User: A proline sits amid a mostly helical patch on my target, an EthD domain-containing protein from leotiomyceta. What does a minibinder need there?

Target: MESQQLLALTICGYKKSDISEEDYRHYMTKVHAPLVAGLMEKYGFVSWNMTHNTSATRPEMAKLYDPQFANVADYDAIVQIVFKDVDDFVRMKADPHFMKSVTPDHEKFADTKRSKYVTHLREE

Starting binder: RTEIEEFEELSEGLAELIDRLRDEPSDDNFDDLIDYAEDYMEEVEEVDEFSDELDDAIMDVMAEYYSVVFEYLEAQ

Modelled complex:
């Protein structure tokens, strides 16, 4: 007897200062995401998505300005990963292939010390 | 020396710090554990090829590591 509960990790990230916006997006979508995709499948992750703030989209956000919306976040990318059980994420992080291939790859494109994480989204 | 023997020693050290934090939660014990785990993960990065035995050994201790870290942080 178990209610299905979906959890999410939201990663709010910044590109490295020495790469272009286009190279950041290209690396994340074409290089980094494929490195992690097999591991996510192995550990039964439900879904993931990635969005980018770009020089084209940021001016569109300015059209939404309101004093109630004055605290505008400036992340370059937001990744949301959805899973059924925190233990699946723990097992993926504990996988030596993740430690060897995925974790160090973050340093190729992300300013990892600026990243922020939002956890424990509600489900159902 | 073999990679399995090396990681048996490293994993024993990590497990000892895991137990220490679990038995005596403190910022000092937490910091010691985190520092050791960072060195441990750097050693994993140096491995060229993972046997199933090495995979399982690393995965077992790292899962326990993440568990005790979450328990400590939740208690703060």
């Amino acid at each position: 007897m178990e209610s299905q509960q979906l959890l999410a990790l939201t990663i709010c990230g910044y590109k490295k200062s020495d790469i272009s916006e286009e190279d950041y997006r290209h690396y994340m979508t074409k290089v980094h995401a494929p490195l992690v995709a097999g591991l996510m499948e192995k550990y039964g992750f439900v879904s993931w998505n990635m969005t980018h703030n770009t020089s084209a989209t940021r001016p569109e956000m300015a059209k939404l300005y309101d004093p109630q919306f004055a605290n505008v976040a400036d992340y370059d990318a937001i990744v949301q990963i959805v899973f059924k059980d925190v233990d699946d994420f723990v097992r993926m992080k504990a996988d030596p292939h993740f430690m060897k291939s995925v974790t160090p790859d973050h340093e190729k494109f992300a300013d990892t010390k600026r990243s922020k994480y939002v956890t424990h989204l509600r489900e159902e | 020396r073999t990679e399995i023997e090396e990681f048996e020693e490293l994993s024993e050290g990590l497990a000892e710090l895991i137990d220490r934090l679990r038995d005596e939660p403190s910022d000092d014990n937490f910091d010691d554990l985190i520092d050791y785990a960072e060195d441990y993960m750097e050693e994993v990065e140096e491995v060229d090829e993972f046997s199933d035995e090495l995979d399982d050994a690393i995965m077992d201790v790292m899962a326990e590591y993440y568990s005790v870290v979450f328990e400590y942080l939740e208690a703060q």

Model: That proline is the target's Pro96, and the binder's second and third helices and their connecting loop gather around it. Every structure and binding effect here comes from computation, not experiment.

User: Any binding benefit from F50L/D55Y?

Model: None; it's a predicted liability. In the parent, the best design so far, loop residue Phe50 rests against target Pro96, His97 and Lys100, and Asp55 also meets Pro96. The variant can't be placed reliably, so its contacts are unknown.

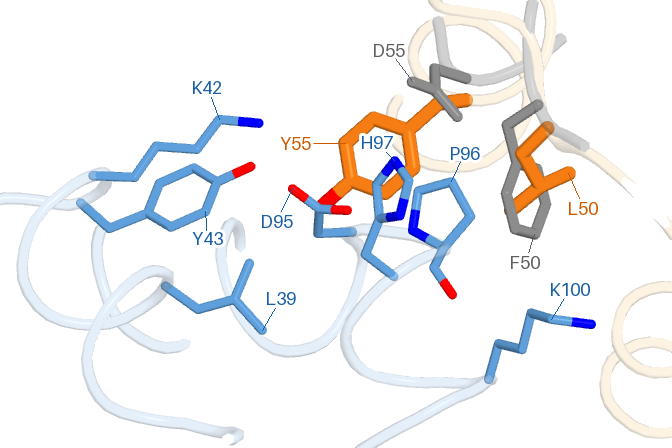
F50L/D55Y overlaid on the parent's pose near target Pro96, His97 and Lys100, with old side chains gray, new ones orange and target residues blue. Only one of the repeated predictions is pictured each time, with dashes for its possible hydrogen bonds; a bond that most other predictions lack is treated as absent in the text.

User: After I58L/A63G, how well does it bind?

Model: Probably less well. On the parent's third helix, Ile58 touches target Pro96 and Ala63 grazes target Val90 and Ala94. Glycine may loosen that helix, though the new pose is uncertain.

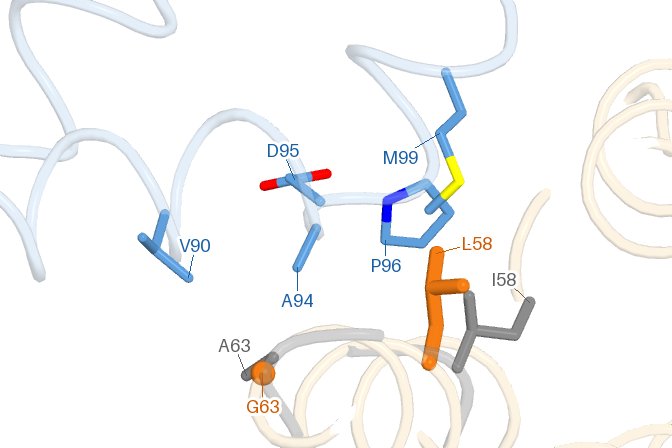
I58L/A63G overlaid on the parent's pose, beside target Val90, Ala94 and Pro96.

User: Is binding impaired by E45F/E46K?

Model: Yes, in the prediction. The parent's Glu45, on helix two, makes a backbone hydrogen bond to target Lys100 and leans on Pro104, while its Glu46 brushes that lysine. No dependable pose emerges; removing two acids near a lysine may hurt.

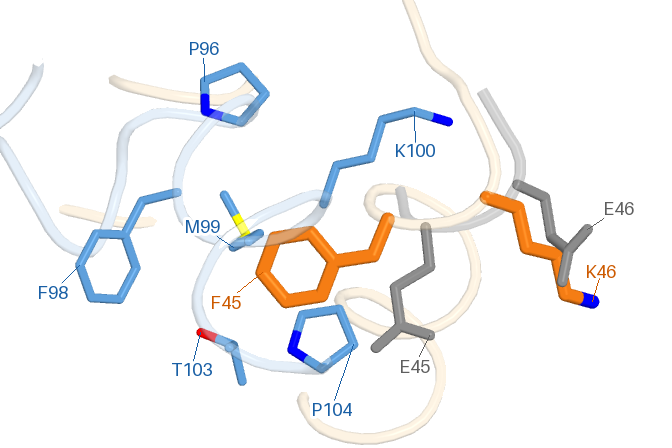
E45F/E46K overlaid on the parent's pose, near target Lys100 and Pro104.

User: Is the binder improved by E45D/I58D?

Model: It appears not; modelled binding worsens, with no clear placement. Binder position 45 gets shorter, and a charge replaces Ile58's hydrocarbon against target Pro96, where burying it could be costly.

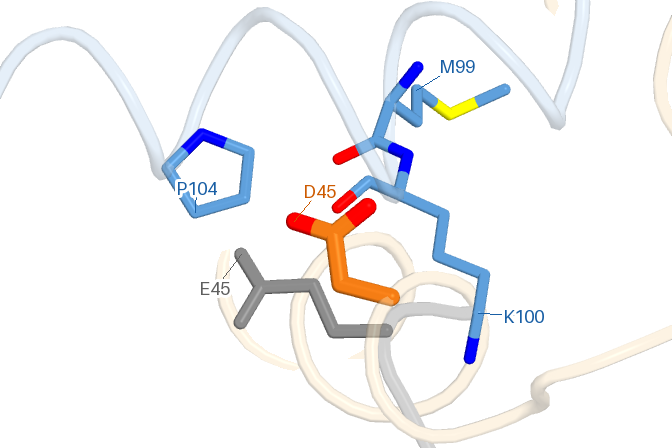
E45D overlaid on the parent's pose, with target Met99, Lys100 and Pro104.

User: What does I58K/M62F do to affinity?

Model: Lowers it, by prediction. The parent's Ile58 and Met62 cover target Pro96, Ala94 and Met99. A charge and a rigid ring may fit this nonpolar patch poorly, but the variant's geometry is unresolved.

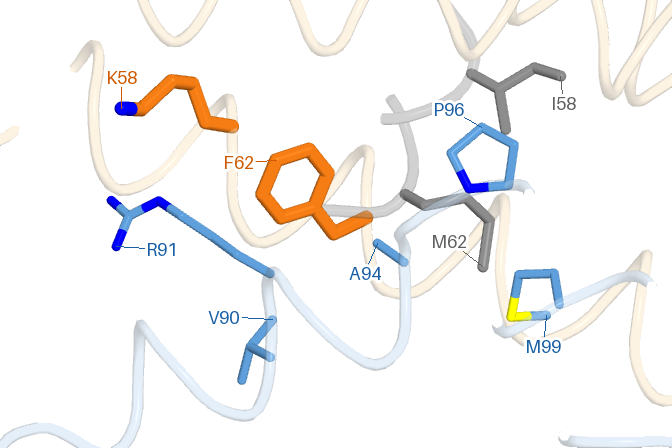
I58K/M62F with target Ala94, Pro96 and Met99.

User: Any benefit from E46D/Y66E?

Model: None; it's a computed setback, without a trustworthy pose. Binder Glu46 hardly engages, whereas Tyr66 on helix three lies across target Val90, Lys93 and Ala94, making the lost ring a plausible cause.

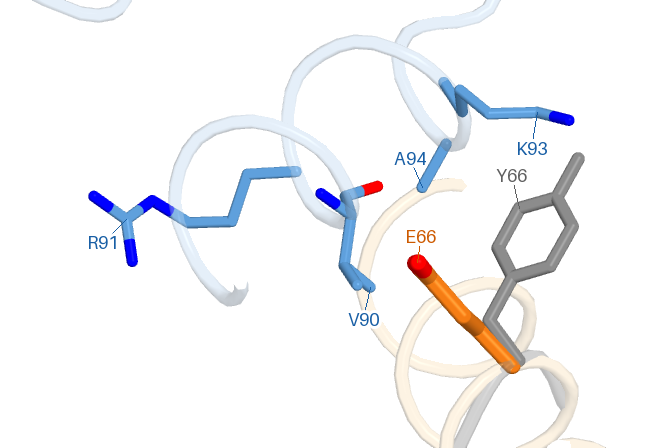
Y66E overlaid on the parent's pose, by target Val90, Lys93 and Ala94.

User: How well does it bind after E45K/M62I?

Model: Probably less well, and its placement is unclear. The new lysine could repel target Lys100, while branched isoleucine may lack binder Met62's reach toward target Ala94 and Met99.

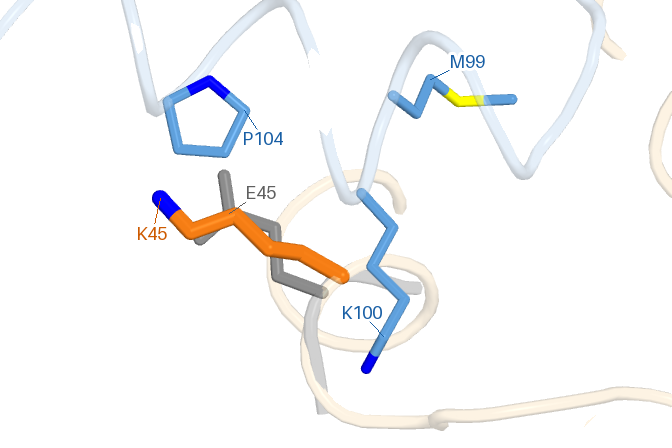
E45K overlaid on the parent's pose, near target Lys100 and Pro104.

User: Does M41Q/S67R impair binding?

Model: Not at all; predicted binding is greatly enhanced. On helix two, Gln41 keeps methionine's contact with target Met99 and adds a hydrogen bond to its backbone. Binder Tyr40 now meets Met99 too. On helix three, Arg67 just skims target Asp87, where serine had no steady partner. The new bond looks the likelier cause, though neither swap is isolated. This becomes the parent.

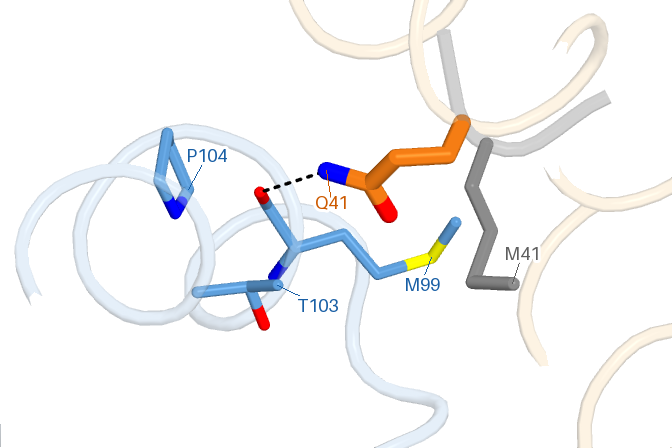
M41Q with target Met99, Thr103 and Pro104.

User: Does Y40I/E45K improve the binder?

Model: It appears not; modelled binding worsens sharply. The parent's Tyr40 and Glu45 touch target Met99 and Pro104, respectively. Both contacts may suffer, but the variant's pose is too doubtful to tell.

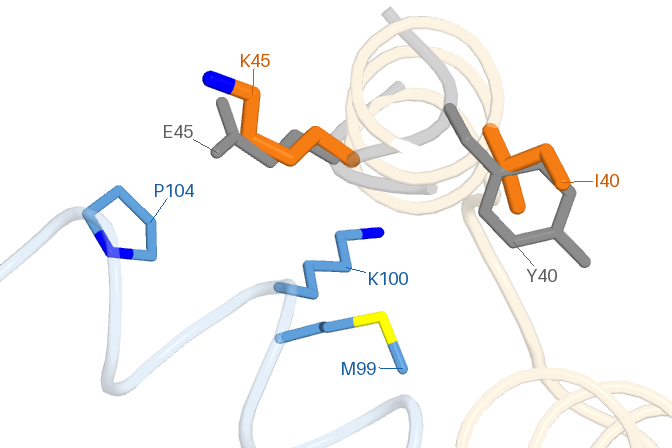
Y40I/E45K near target Met99, Lys100 and Pro104.

User: What does D55T/R67K do to affinity?

Model: Nothing meaningful; predicted affinity holds steady. Threonine meets target Pro96 as aspartate did, suggesting that an acid isn't essential there. The binder's faint touch on target Asp87 disappears, as does its Ile58 contact with target Met99. The parent stays.

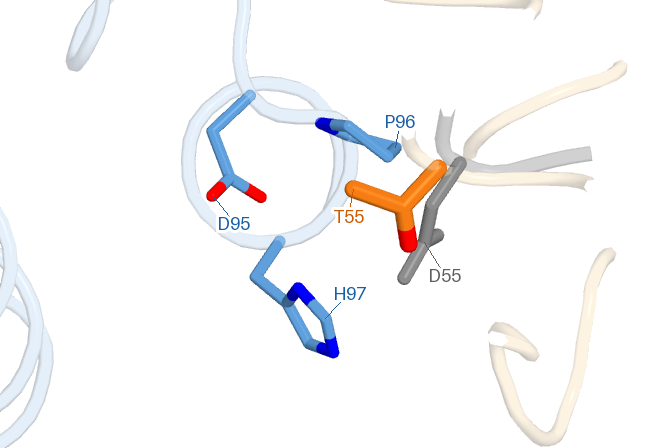
D55T beside target Asp95, Pro96 and His97.

User: Any binding benefit from E45G/D48G?

Model: None; it's a major predicted liability. The parent's Glu45 rests on target Pro104, and its loop residue Asp48 grazes target Lys100. Two glycines may make this corner too flexible, and no reliable pose results.

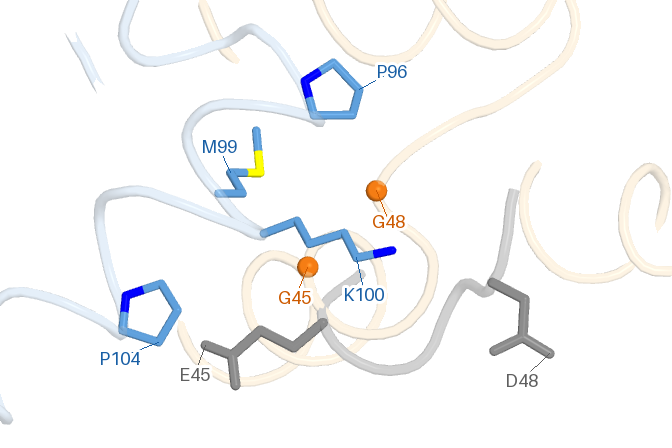
E45G/D48G near target Lys100 and Pro104.

User: After E45S/F50T, how well does it bind?

Model: Probably far less well. Its placement is uncertain, but small polar side chains would presumably cover less of target Pro104, Pro96 and His97 than the parent's Glu45 and Phe50 do.

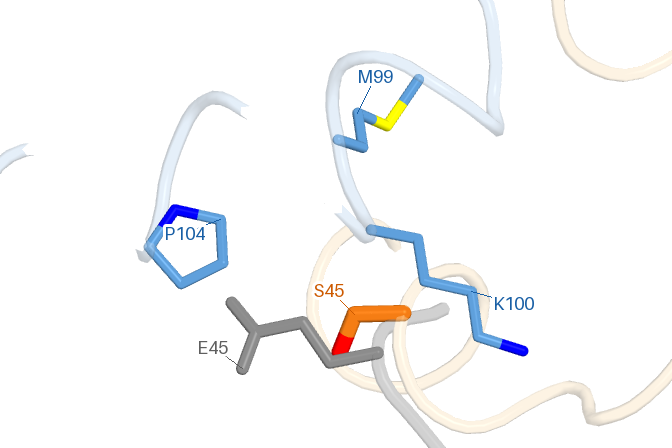
E45S with target Met99, Lys100 and Pro104.

User: Is binding impaired by D55E/M59Q?

Model: No, it's enhanced in the model. On helix three, Met59 simply lay against target Tyr43 and Pro96. The binder's new Gln59 hydrogen-bonds to target Tyr43 and the Arg91 backbone while touching Ala94 and Asp95. Its Glu55, one carbon longer than aspartate, stays on target Pro96 and adds a hydrogen bond to His97. Both swaps carry forward.

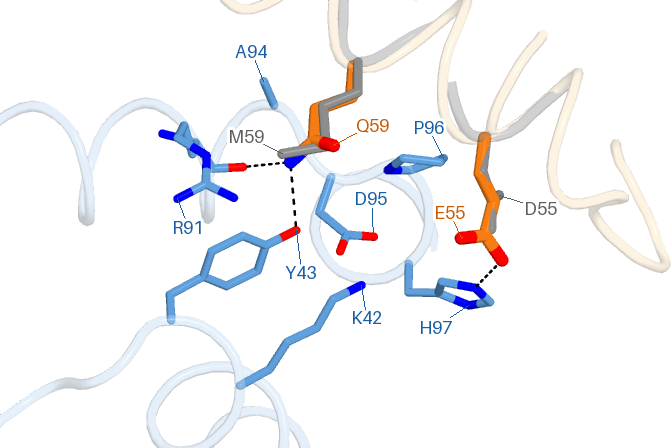
D55E/M59Q among target Tyr43, Arg91, Pro96 and His97.

User: Is the binder improved by Q59E/R67N?

Model: It appears not; computed binding worsens greatly. Binder Glu59 keeps the bond to target Tyr43, but cannot donate one to the Arg91 backbone and sits near negative Asp95. The binder also loses the salt bridge its Arg67 makes with target Asp87 in this parent, and Gln41's bond to target Met99. New salt bridges from binder Glu59 and Asp60 to target Arg91 evidently don't compensate.

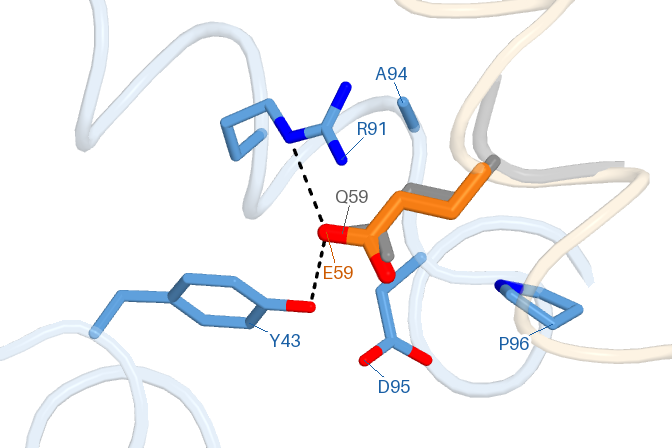
Q59E with target Tyr43, Arg91 and Asp95.

User: What does F50Y/Q59E do to affinity?

Model: Lowers it steeply, by prediction. Binder Tyr50 keeps phenylalanine's contacts, but Glu59 loses both of glutamine's hydrogen bonds, and Gln41 and Glu45 let go of target Met99 and Pro104. Two losses sharing Q59E suggest that the neutral amide matters.

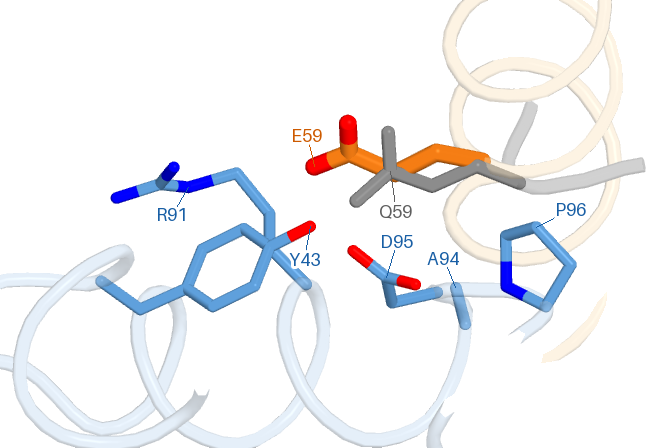
Q59E beside target Tyr43, Ala94 and Asp95.

User: Any benefit from E45L/Y66D?

Model: None; the expected cost is large. Binder Leu45 touches target Lys100 instead of Pro104, and binder Asp66 trades tyrosine's broad packing for a salt bridge to target Lys93. The binder's Glu55 pairs with target Lys42 but nears the target's like-charged Asp95, and binder Gln41, Ile58 and Gln59 all shed interactions. Charge pairs seem a poor exchange here.

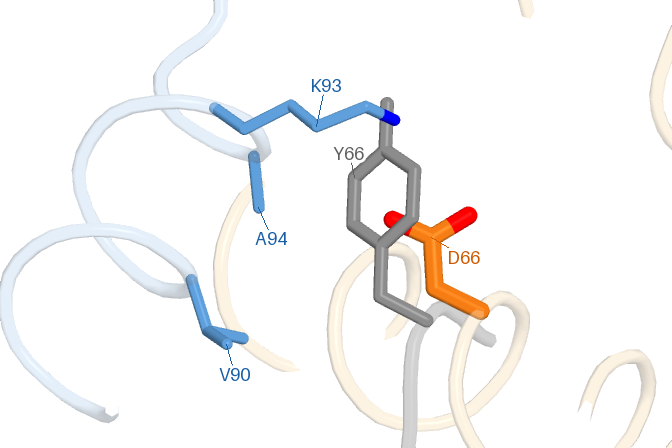
Y66D with target Val90, Lys93 and Ala94.

User: How well does it bind after Q41L/D48Q?

Model: Probably much less well. Binder Leu41 still touches target Met99, but its side chain cannot hydrogen-bond to the backbone. Binder position 48 only grazes target Lys100 either way, which points to the missing bond.

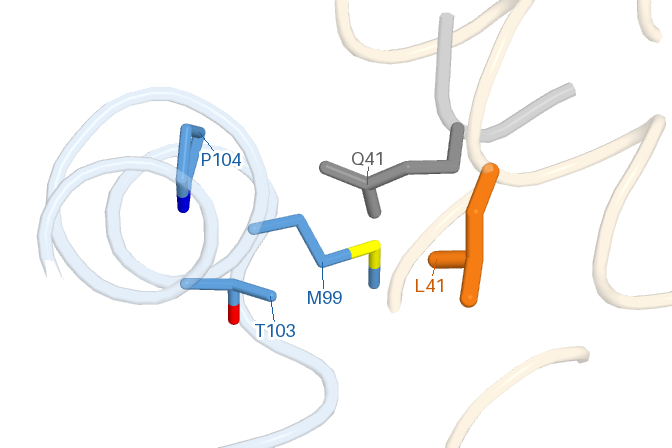
Q41L near target Met99, Thr103 and Pro104.

User: Does D23N/A63L impair binding?

Model: Not at all; modelled binding is far stronger. Where alanine scarcely reached, binder Leu63 settles against target Val90, Arg91 and Ala94. Binder Glu55 adds packing against target His97, although the salt bridge to target Asp87 goes. Position 23, on the binder's first helix, has no steady contact before or after, so leucine filling spare room is the likelier explanation. This is the new parent.

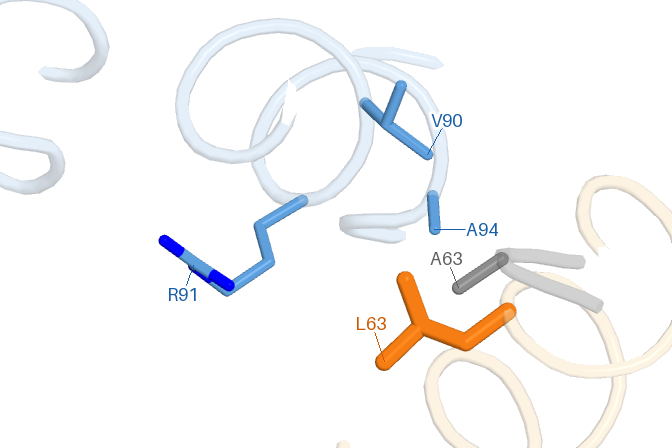
A63L with target Val90, Arg91 and Ala94.

User: Is the binder improved by D48N/E55Y?

Model: It appears not; predicted binding worsens. Binder Tyr55 hydrogen-bonds to target Lys42 and Asp95 instead of His97. Binder position 48 loses its backbone hydrogen bond to target Lys100 as binder Glu45 gains one. The bond from binder Gln41 to target Met99 also disappears, which may contribute.

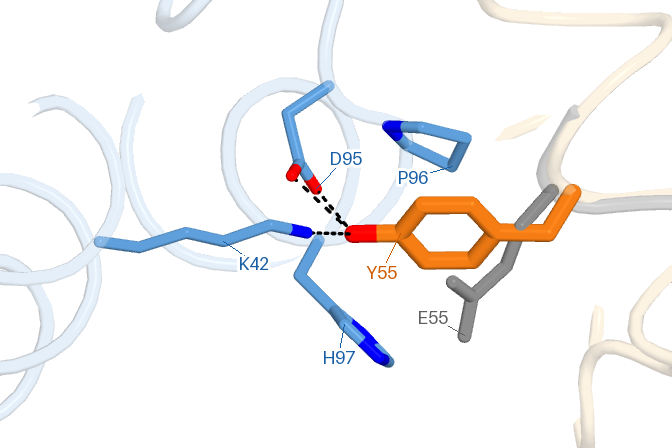
E55Y among target Lys42, Asp95, Pro96 and His97.

User: Which design comes out best overall?

Model: The one carrying D23N/M41Q/D55E/M59Q/A63L/S67R, predicted to bind far better than the start: RTEIEEFEELSEGLAELIDRLRNEPSDDNFDDLIDYAEDYQEEVEEVDEFSDELEDAIQDVMLEYYRVVFEYLEAQ

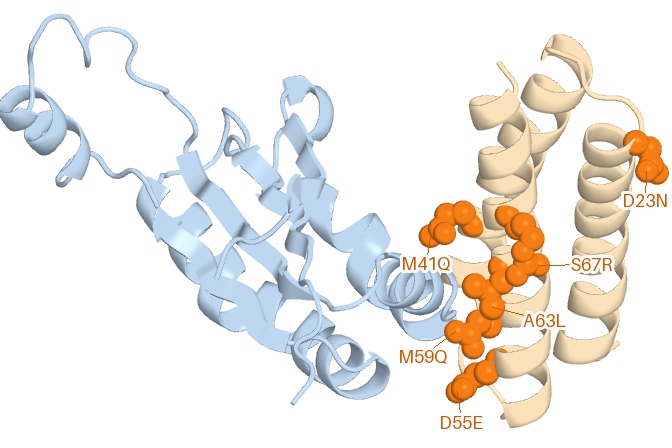
The whole final complex, with the target pale blue, the binder pale orange and side chains that differ from the start as orange spheres.

User: So what does this target want from a binder?

Model: The predictions favor nonpolar coverage of its helical patch, together with neutral amides that bond to its backbone. The binder's Val44, Phe50, Ile58 and Met62 cover the stretch around target Pro96 and Met99, while its Leu63 and aromatic Tyr66 cover target Val90 and Ala94. Glutamine suits binder position 41, reaching the target's Met99 backbone, and position 59, reaching target Tyr43 and the Arg91 backbone. Binder Glu55 adds a bond to target His97, and the loop holds target Lys100 through backbone hydrogen bonds.

The predictions disfavor, in the binder, charge at 58, acids at 59 or 66, leucine at 41, tyrosine at 55, smaller side chains at 50 and glycine along the interface. Every variant replacing binder Glu45, which rests on target Pro104, also fares worse. Because the swaps come in pairs, each preference is an inference, but together they argue against giving up packing or backbone hydrogen bonds to gain a salt bridge.